Client: The site on CutA, a divalent-cation tolerance protein from unclassified Elusimicrobiota, mixes charged helices with a partly greasy loop. How does an antibody Fv satisfy both?

The target is: MKLGSESKHAVKPATYAAILVTCPTRAEAEALAEKMVEHHLAGCVNVVPGIRSIYRWEGKVEKNDEVLLIVKSRMRMLGELTEFVKENHKYSVPEVIAFSIRGGNNAYLNWIGANTQIVVEEREITLPDHPPTPPPAE

The starting Fv is: VH: QVQLVQSGAEVKKPGASVKVSCKASGYTFTDYSMHWVRQAPGQGLEWMGEIKPKNGKTNYNEKFKSRVTMTRDTSTSTVYMELSSLRSEDTAVYYCARAHVSLLLALWGQGTTVTVSS VL: DIQMTQSPSSLSASVGDRVTITCRASQGIDDQLAWYQQKPGKAPKLLIYSGGSSVTGVPSRFSGSGSGTDFTFTISSLQPEDIATYYCQQYKSSPATFGQGTKLEIK

Predicted structure:
Amino acid sequence: MKLGSESKHAVKPATYAAILVTCPTRAEAEALAEKMVEHHLAGCVNVVPGIRSIYRWEGKVEKNDEVLLIVKSRMRMLGELTEFVKENHKYSVPEVIAFSIRGGNNAYLNWIGANTQIVVEEREITLPDHPPTPPPAE
Amino acid sequence: QVQLVQSGAEVKKPGASVKVSCKASGYTFTDYSMHWVRQAPGQGLEWMGEIKPKNGKTNYNEKFKSRVTMTRDTSTSTVYMELSSLRSEDTAVYYCARAHVSLLLALWGQGTTVTVSS
Amino acid sequence: DIQMTQSPSSLSASVGDRVTITCRASQGIDDQLAWYQQKPGKAPKLLIYSGGSSVTGVPSRFSGSGSGTDFTFTISSLQPEDIATYYCQQYKSSPATFGQGTKLEIK
């Protein structure tokens, strides 16, 4: 094993990440996951229902049924994903934590990369010889 | 066709207010925050603030906070930016821009020129 | 506020040249740095995000690199249509802030 005790090479930042996000309901989890994929923030999101969260809150051990998202994306997207979840999540402090993907099936990882490239459908906006009425027309 | 179309040019006197509109089309209006960026003649870009169309929440650059108001109308998919107590240094092109995520401004309107002169 | 210092402020180069523009943040912004192209009379256009990821449809001659505080934008082979002003922008924290711009001209 080349890792660990005598690495002479800088460890490159991981290109890809699996990012854990916890949601209170399946409906909220699926809605969030769908938007992540639609917005090219994630290549794939696994929706894992039936998780049991056990944690300390306000001096008591709490137990809740929740849903886990496993978000596959680029590590460089972590900041963007964190803000997206914070803006679209009911929790004030949502769980968003990342694990580096050290490797795997390169075809799958490349597919994640291809689906996390932002797409902007740009059209040049051509104004007519006189200003249009903005609200009812394009 | 995903686009942002802004209202036309404005000429104002110092002390007046201006309200610029930005109509969105071709996408789900409430999915993205809308931002305003201005550019004085021959100058760089300056972020003024943002509004989340879903709930109307705003976040303003402190420089403009006392004079700027951003609102939205979800029924017309339109965002408004109003700047009050205009000064000559407010002469600029004002852009609306849709953030893809966070403060990342991927889609821009055509700009609205506001001229403030005596 | 995070200040963005962009260099150079203007640049003149020949078609086919490699062009490099740098951007420095006053504090760490991870890789949350975007590059915009603005042609005269037009709105800015996003080309590069996350320090080096290209928006779909952006020609491969445009690239970005860097993380932390020091970022570089490169045009590998300058084309006549690349005449524009280029801006960097950090999007790690509010307020969003832009570099002063680099006006690129062709000799």
């Amino acid at each position: 094993m080349k890792l660990g005790s005598e690495s002479k090479h800088a460890v490159k930042p991981a290109t890809y990440a699996a990012i854990l996000v916890t949601c209170p309901t399946r409906a909220e989890a699926e809605a969030l996951a769908e938007k992540m994929v639609e917005h090219h923030l994630a290549g794939c999101v696994n929706v894992v229902p039936g998780i049991r969260s056990i944690y300390r809150w306000e001096g008591k051990v709490e137990k809740n049924d929740e849903v886990l998202l496993i978000v596959k994306s680029r590590m460089r997207m972590l900041g963007e994903l964190t803000e997206f979840v914070k803006e679209n999540h009911k929790y004030s402090v949502p769980e968003v934590i990342a694990f580096s993907i050290r490797g795997g099936n390169n075809a799958y990882l490349n597919w994640i990369g291809a689906n996390t490239q932002i797409v902007v459908e740009e059209r040049e906006i051509t104004l007519p010889d006189h200003p249009p009425t903005p609200p009812p027309a394009e | 066709q995903v686009q942002l179309v802004q209202s036309g040019a404005e000429v104002k006197k110092p002390g007046a207010s201006v309200k610029v509109s930005c109509k969105a089309s071709g996408y789900t209006f409430t999915d993205y925050s809308m931002h305003w960026v201005r550019q004085a003649p021959g100058q760089g870009l300056e972020w003024m603030g943002e509004i989340k169309p879903k709930n109307g929440k705003t976040n303003y650059n402190e420089k403009f906070k006392s004079r700027v108001t951003m609102t939205r109308d979800t029924s017309t998919s339109t965002v408004y930016m109003e700047l009050s107590s205009l000064r000559s240094e407010d002469t600029a092109v004002y852009y609306c821009a849709r953030a893809h995520v966070s403060l990342l401004l991927a889609l821009w309107g055509q700009g609205t020129t506001v001229t403030v002169s005596s | 506020d995070i200040q963005m210092t962009q260099s150079p402020s203007s640049l003149s180069a020949s078609v086919g040249d490699r062009v490099t523009i740098t951007c420095r943040a006053s504090q760490g912004i991870d890789d949350q740095l975007a590059w915009y192209q603005q042609k005269p009379g037009k709105a800015p256009k996003l080309l590069i995000y996350s320090g080096g990821s290209s928006v779909t449809g952006v020609p491969s001659r445009f690239s970005g690199s860097g993380s932390g505080t020091d970022f570089t934008f490169t045009i590998s082979s300058l084309q006549p249509e690349d005449i524009a002003t280029y801006y960097c922008q950090q999007y790690k924290s509010s307020p969003a802030t832009f570099g002063q711009g680099t006006k690129l001209e062709i000799k």

Consultant: It has to cover nonpolar surface without stranding charges or backbone groups away from water. All structures and binding effects here are computed, not measured. Numbering is sequential along each chain; binder residues and swaps carry VH or VL, and unmarked residues are the target's.

Client: What is the expected affinity change for the VL Ser53Tyr/Ser54Leu/Tyr91Phe variant?

Consultant: A large predicted decrease. Originally, VL Ser53 grazes Arg76, the VL Ser54 backbone hydrogen-bonds to Gln117, and VL Tyr91 hydrogen-bonds to Glu80. Phenylalanine lacks that hydroxyl, but the variant has no reliable pose, and no single swap can be blamed.

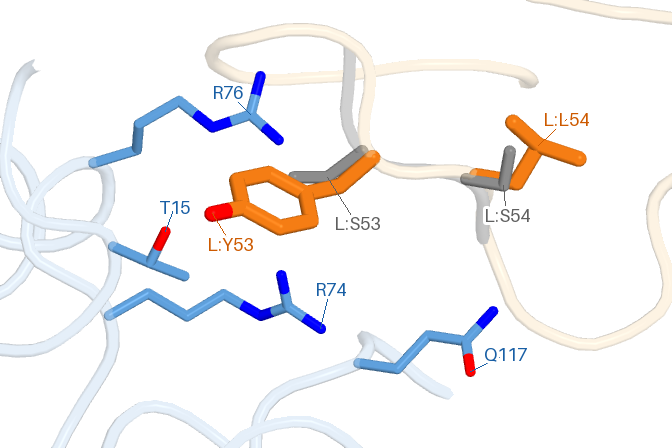
VL Ser53Tyr and Ser54Leu are overlaid on the earlier pose near Arg74, Arg76 and Gln117, with old side chains gray, new ones orange and target residues blue. Each close-up shows one of several predicted models, with close polar atoms joined by dashes; the discussion ignores those that don't recur across predictions.

Client: Is VH His100Tyr bad news for binding?

Consultant: Yes, the prediction is weaker. In CDR-H3, VH His100 hydrogen-bonds to the His39 backbone and rests against His39 and Ile118. Tyrosine keeps all that, adding Leu41 and a bond to the His40 backbone, so the contacts don't explain the loss.

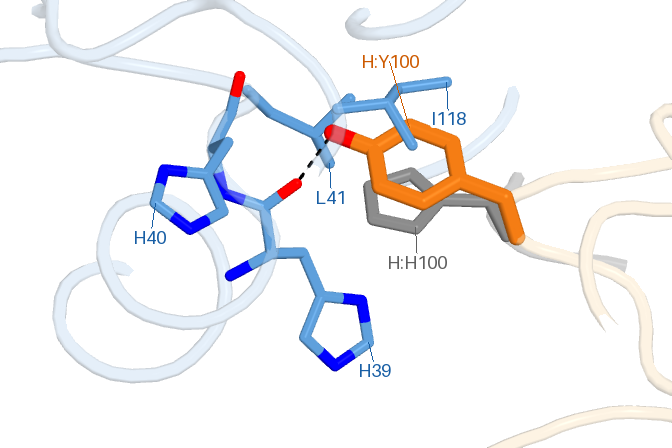
VH His100Tyr is shown with His39, His40, Leu41 and Ile118.

Client: What's VL Tyr49Arg likely to do to binding?

Consultant: Likely diminish it sharply. This framework tyrosine lies against Ile118 and hydrogen-bonds to the backbones of Thr116 and Ile118. Arginine trades those bonds for one to the Arg76 backbone and a salt bridge with Glu80, but approaches the like-charged Arg74. The pose shifts, and VL Ser54 loses Gln117. A long cation seems ill suited here.

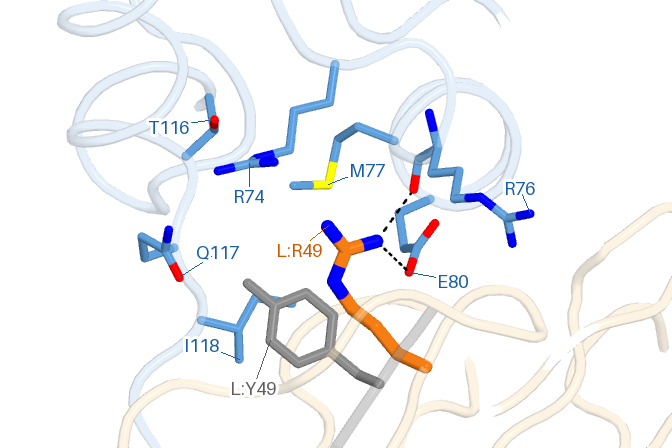
VL Tyr49Arg appears among Arg74, Arg76, Met77, Glu80 and Ile118.

Client: Does VH Ser102Gly push affinity up or down?

Consultant: Up, in the prediction, making this the current lead. The CDR-H3 serine sits against Glu83; glycine only brushes Glu83 and Glu87, while neighboring VH Val101 gains contact with Glu83. Removing the side chain may let the loop settle closer to the helix.

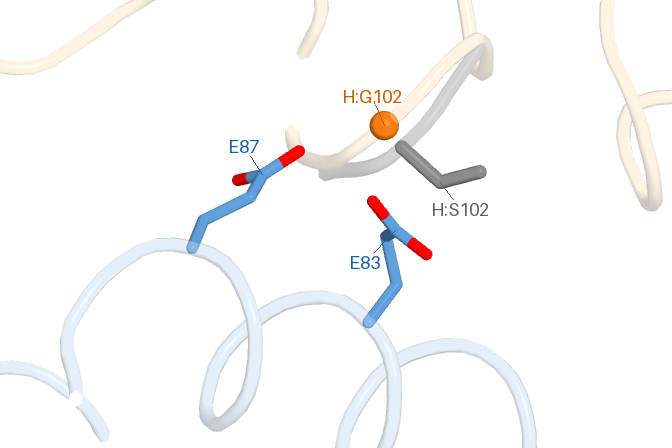
VH Ser102Gly is drawn beside Glu83 and Glu87.

Client: Does the VL Ser53Thr variant bind more tightly than the current lead?

Consultant: No, predicted binding is essentially unchanged. Threonine's extra methyl turns a glancing contact with Arg74 into packing, apparently too little to matter. The lead stays.

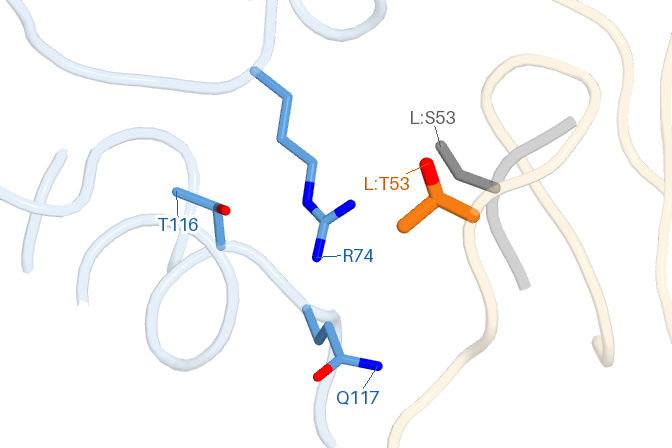
VL Ser53Thr is shown near Arg74, Thr116 and Gln117.

Client: Rate VH His100Tyr, now with VH Gly102 in place.

Consultant: Harmful, most likely. Tyrosine again preserves histidine's contacts and adds Leu41, this time without the His40 bond. Perhaps the larger ring fits less comfortably.

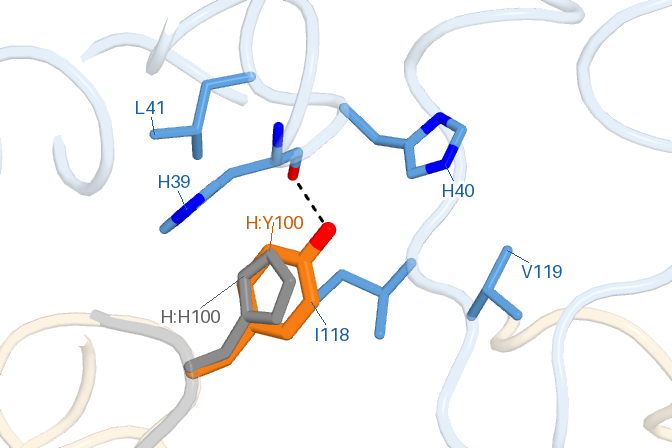
VH His100Tyr is drawn with His39, Leu41, Ile118 and Val119.

Client: What affinity change is expected from VH Asp31Glu?

Consultant: None to speak of is predicted. Either acid in CDR-H1 forms a salt bridge with Lys35. The longer glutamate gives up packing on Lys35 and His39 and nears the negative Glu38, so its reach seems to buy nothing.

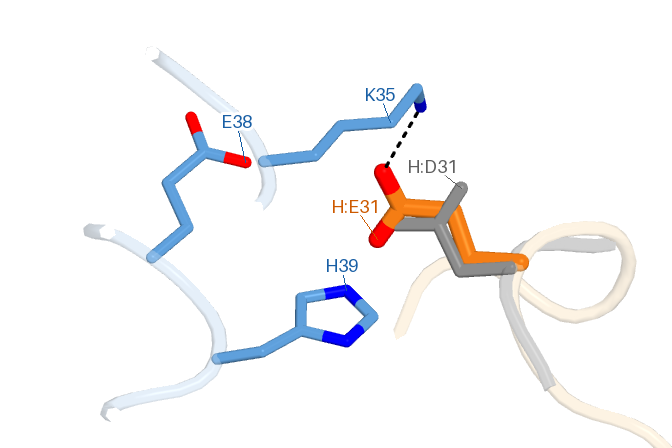
VH Asp31Glu is shown near Lys35, Glu38 and His39, with the old binder overlaid on the new pose.

Client: Is VL Asp31Tyr/Ser53Thr/Thr56Leu bad news?

Consultant: No, the prediction is good news, and all three enter the current lead. In CDR-L1, VL Tyr31 lies against Arg76 without aspartate's salt bridge. In CDR-L2, VL Thr53 meets Arg74, while VL Leu56 drops threonine's side-chain bond to Ile118, keeps the backbone one, and covers Gln117 as well as Val119. VL Ser50 and VL Gly66 each lose a bond to Arg76. Added packing may outweigh these losses. VL Ser53Thr alone looks neutral, which points toward the other two without separating them.

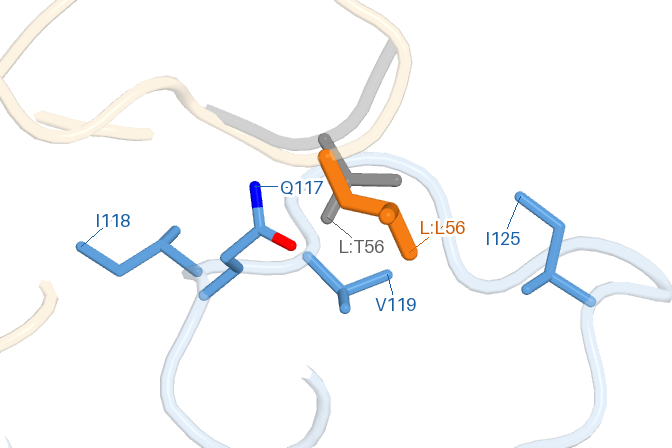
VL Thr56Leu is drawn with Gln117, Ile118, Val119 and Ile125.

Client: What's VL Tyr49Val likely to do?

Consultant: Likely enhance binding, so it joins the current lead. Valine surrenders both of tyrosine's hydrogen bonds but still touches Ile118. VL Val55 now reaches Ile118 too, and VL Ser50 and VL Gly66 recover their bonds to Arg76. A compact nonpolar residue may let its neighbors seat better than either tyrosine or arginine does.

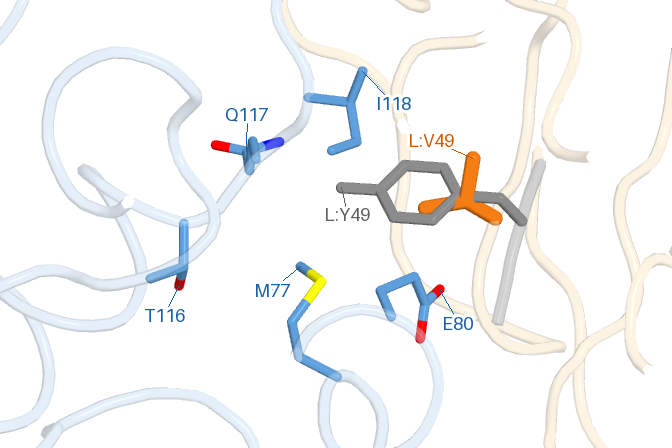
VL Tyr49Val appears with Met77, Glu80, Thr116 and Ile118.

Client: Does VH His100Trp move affinity up or down?

Consultant: Down, by the prediction. Tryptophan retains histidine's contacts and adds Val119, but VH Asp31 loses its salt bridge with Lys35. As with tyrosine, a bigger ring touches more and fares worse, suggesting limited room.

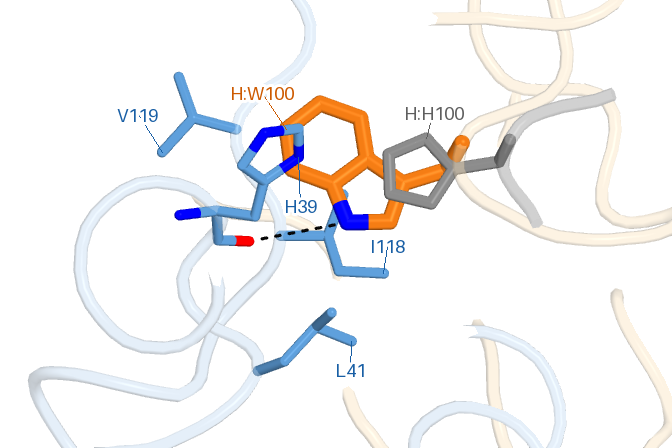
VH His100Trp is shown with His39, Leu41, Ile118 and Val119.

Client: Does VL Leu56Arg bind more tightly than the current lead?

Consultant: No, computed binding is about the same. Arginine keeps the backbone bond to Ile118 and contact with Val119, hydrogen-bonds to Gln117 instead of packing there, and reaches Ile125 and the Ala114 backbone. The cost of pulling a charge from water may cancel those gains. Leucine stays.

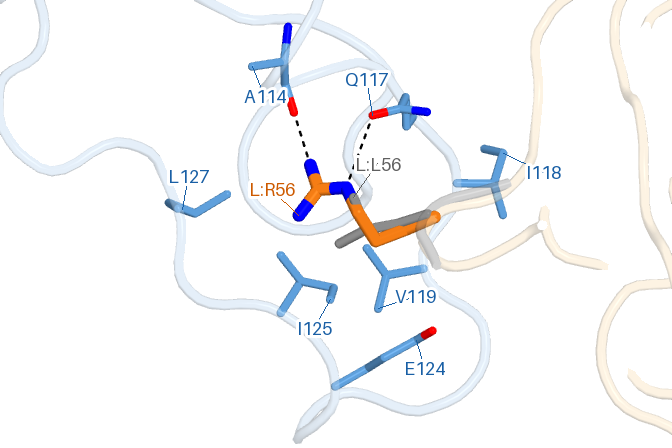
VL Leu56Arg is drawn with Ala114, Gln117, Ile118, Val119 and Ile125.

Client: Rate VH Leu107Ile as a modification to binding.

Consultant: Neutral, most likely. This CDR-H3 leucine leans on Val120, which isoleucine hardly reaches. That contact appears to contribute little, and the lead is unchanged.

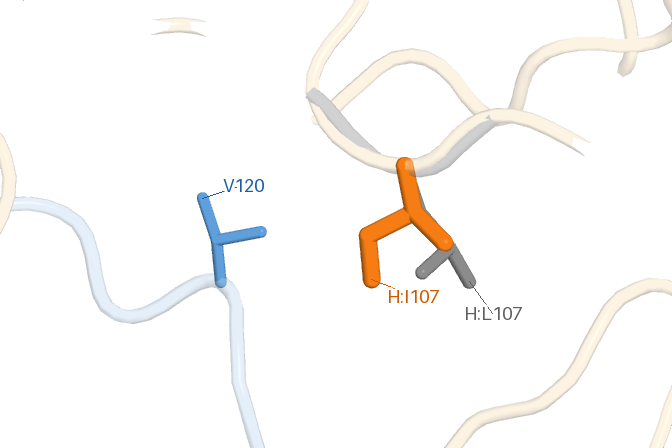
VH Leu107Ile is shown beside Val120.

Client: What is the expected affinity change for VL Ser54Pro?

Consultant: Essentially none is predicted, so serine stays. Both residues hydrogen-bond to Gln117 through their backbone, which probably makes the serine hydroxyl dispensable.

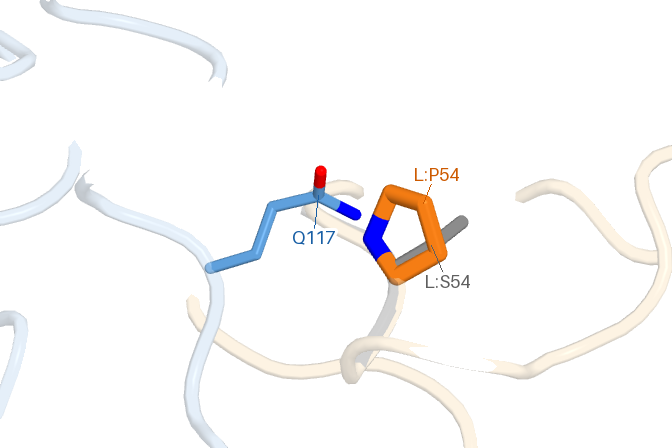
VL Ser54Pro is drawn next to Gln117.

Client: Is VH Leu104Arg bad news for binding?

Consultant: Yes, very bad in the prediction. The CDR-H3 leucine just skims Glu80; arginine forms a salt bridge with it and presses on Ile118. However, VH His100 stops packing on His39, VH Val101 loses Glu83 while gaining Leu41, and VL Ser50 loses a bond to Arg76. Fitting in the long, charged side chain seems to unsettle both chains.

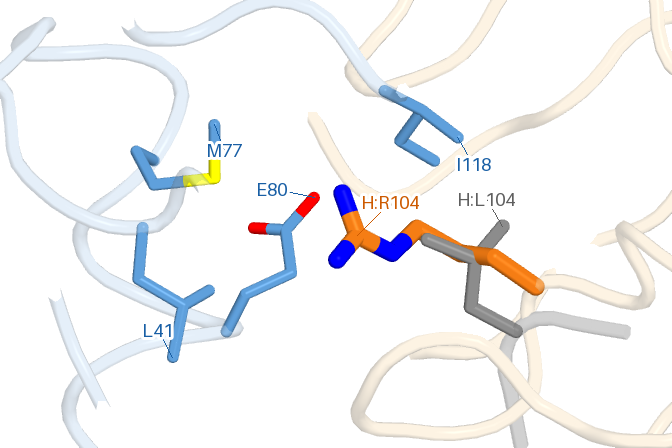
VH Leu104Arg appears among Leu41, Met77, Glu80 and Ile118.

Client: What's VL Gly51Glu likely to do?

Consultant: Likely diminish binding greatly. The CDR-L2 glycine scarcely meets Arg76, whereas glutamate forms a salt bridge with it. VL Thr53 and VL Ser54 gain bonds to the target loop, but VL Ser50 loses its backbone bond to Arg76, VL Gln32 leaves Gly79, and VH His100 stops packing on His39. There may be no room for this side chain without rearrangement.

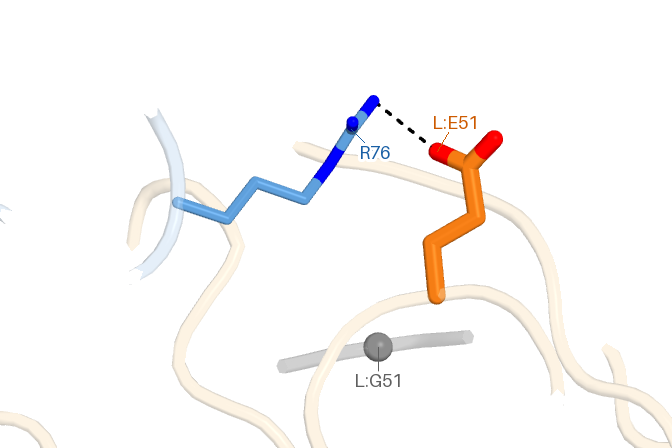
VL Gly51Glu is shown beside Arg76, with the old binder overlaid on the new pose.

Client: Does VL Ser50Thr/Leu56Phe/Tyr91Trp push affinity up or down?

Consultant: Far down, as predicted. VL Ser50 hydrogen-bonds to Arg76 and Glu80, but threonine holds no lasting contact. VL Phe56 keeps Ile118 and Val119, trading Gln117 for Ile125. In CDR-L3, VL Trp91 covers Gly79 and Glu80 without tyrosine's hydrogen bond. VL Gly66 also loses Arg76. Dismantling this polar network is a plausible cause, though the swaps can't be judged separately.

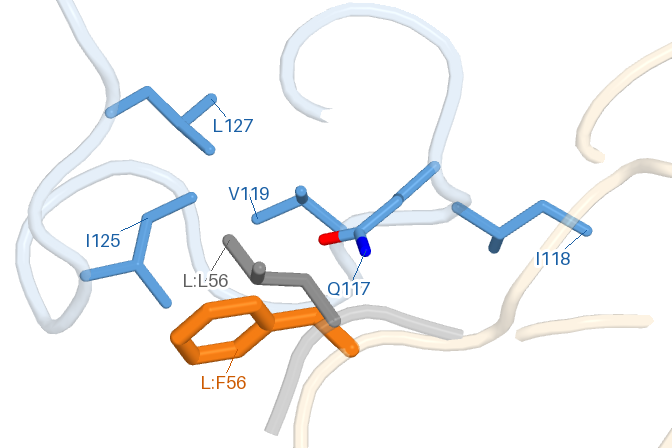
VL Leu56Phe is drawn with Gln117, Ile118, Val119 and Ile125.

Client: Which design comes out best overall?

Consultant: The one combining VH Ser102Gly with VL Asp31Tyr/Tyr49Val/Ser53Thr/Thr56Leu. Its interface is modelled with confidence, and it is predicted to bind far better than the start.

Its sequences are: VH: QVQLVQSGAEVKKPGASVKVSCKASGYTFTDYSMHWVRQAPGQGLEWMGEIKPKNGKTNYNEKFKSRVTMTRDTSTSTVYMELSSLRSEDTAVYYCARAHVGLLLALWGQGTTVTVSS VL: DIQMTQSPSSLSASVGDRVTITCRASQGIDYQLAWYQQKPGKAPKLLIVSGGTSVLGVPSRFSGSGSGTDFTFTISSLQPEDIATYYCQQYKSSPATFGQGTKLEIK

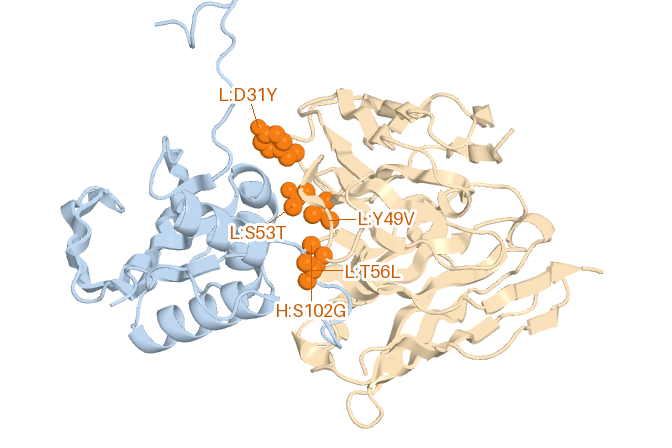
The final complex shows the target in pale blue, the binder in pale orange and the changed side chains as orange spheres.

Client: So what does this target want from a binder?

Consultant: The predictions favor a close fit of mostly uncharged residues. Along the target loop, that means compact VL Val49 with VL Val55 against Ile118, and backbone bonds from VL Ser54 and VL Leu56, where side-chain identity has some latitude. Around Arg76 and Glu80, they favor keeping the hydroxyls of VL Ser50 and VL Tyr91, though neither is changed alone, with VL Tyr31 alongside and glycine at VL 51. On the VH side, they favor histidine at 100 against His39, VH Val101 on Glu80, Glu83 and Phe84, glycine at 102, and an acid at 31 for Lys35.

They disfavor larger rings at VH 100, arginine at VL 49 or VH 104, and glutamate at VL 51. Each of those charged swaps gains a salt bridge, yet disturbs existing contacts and is predicted to bind far more weakly.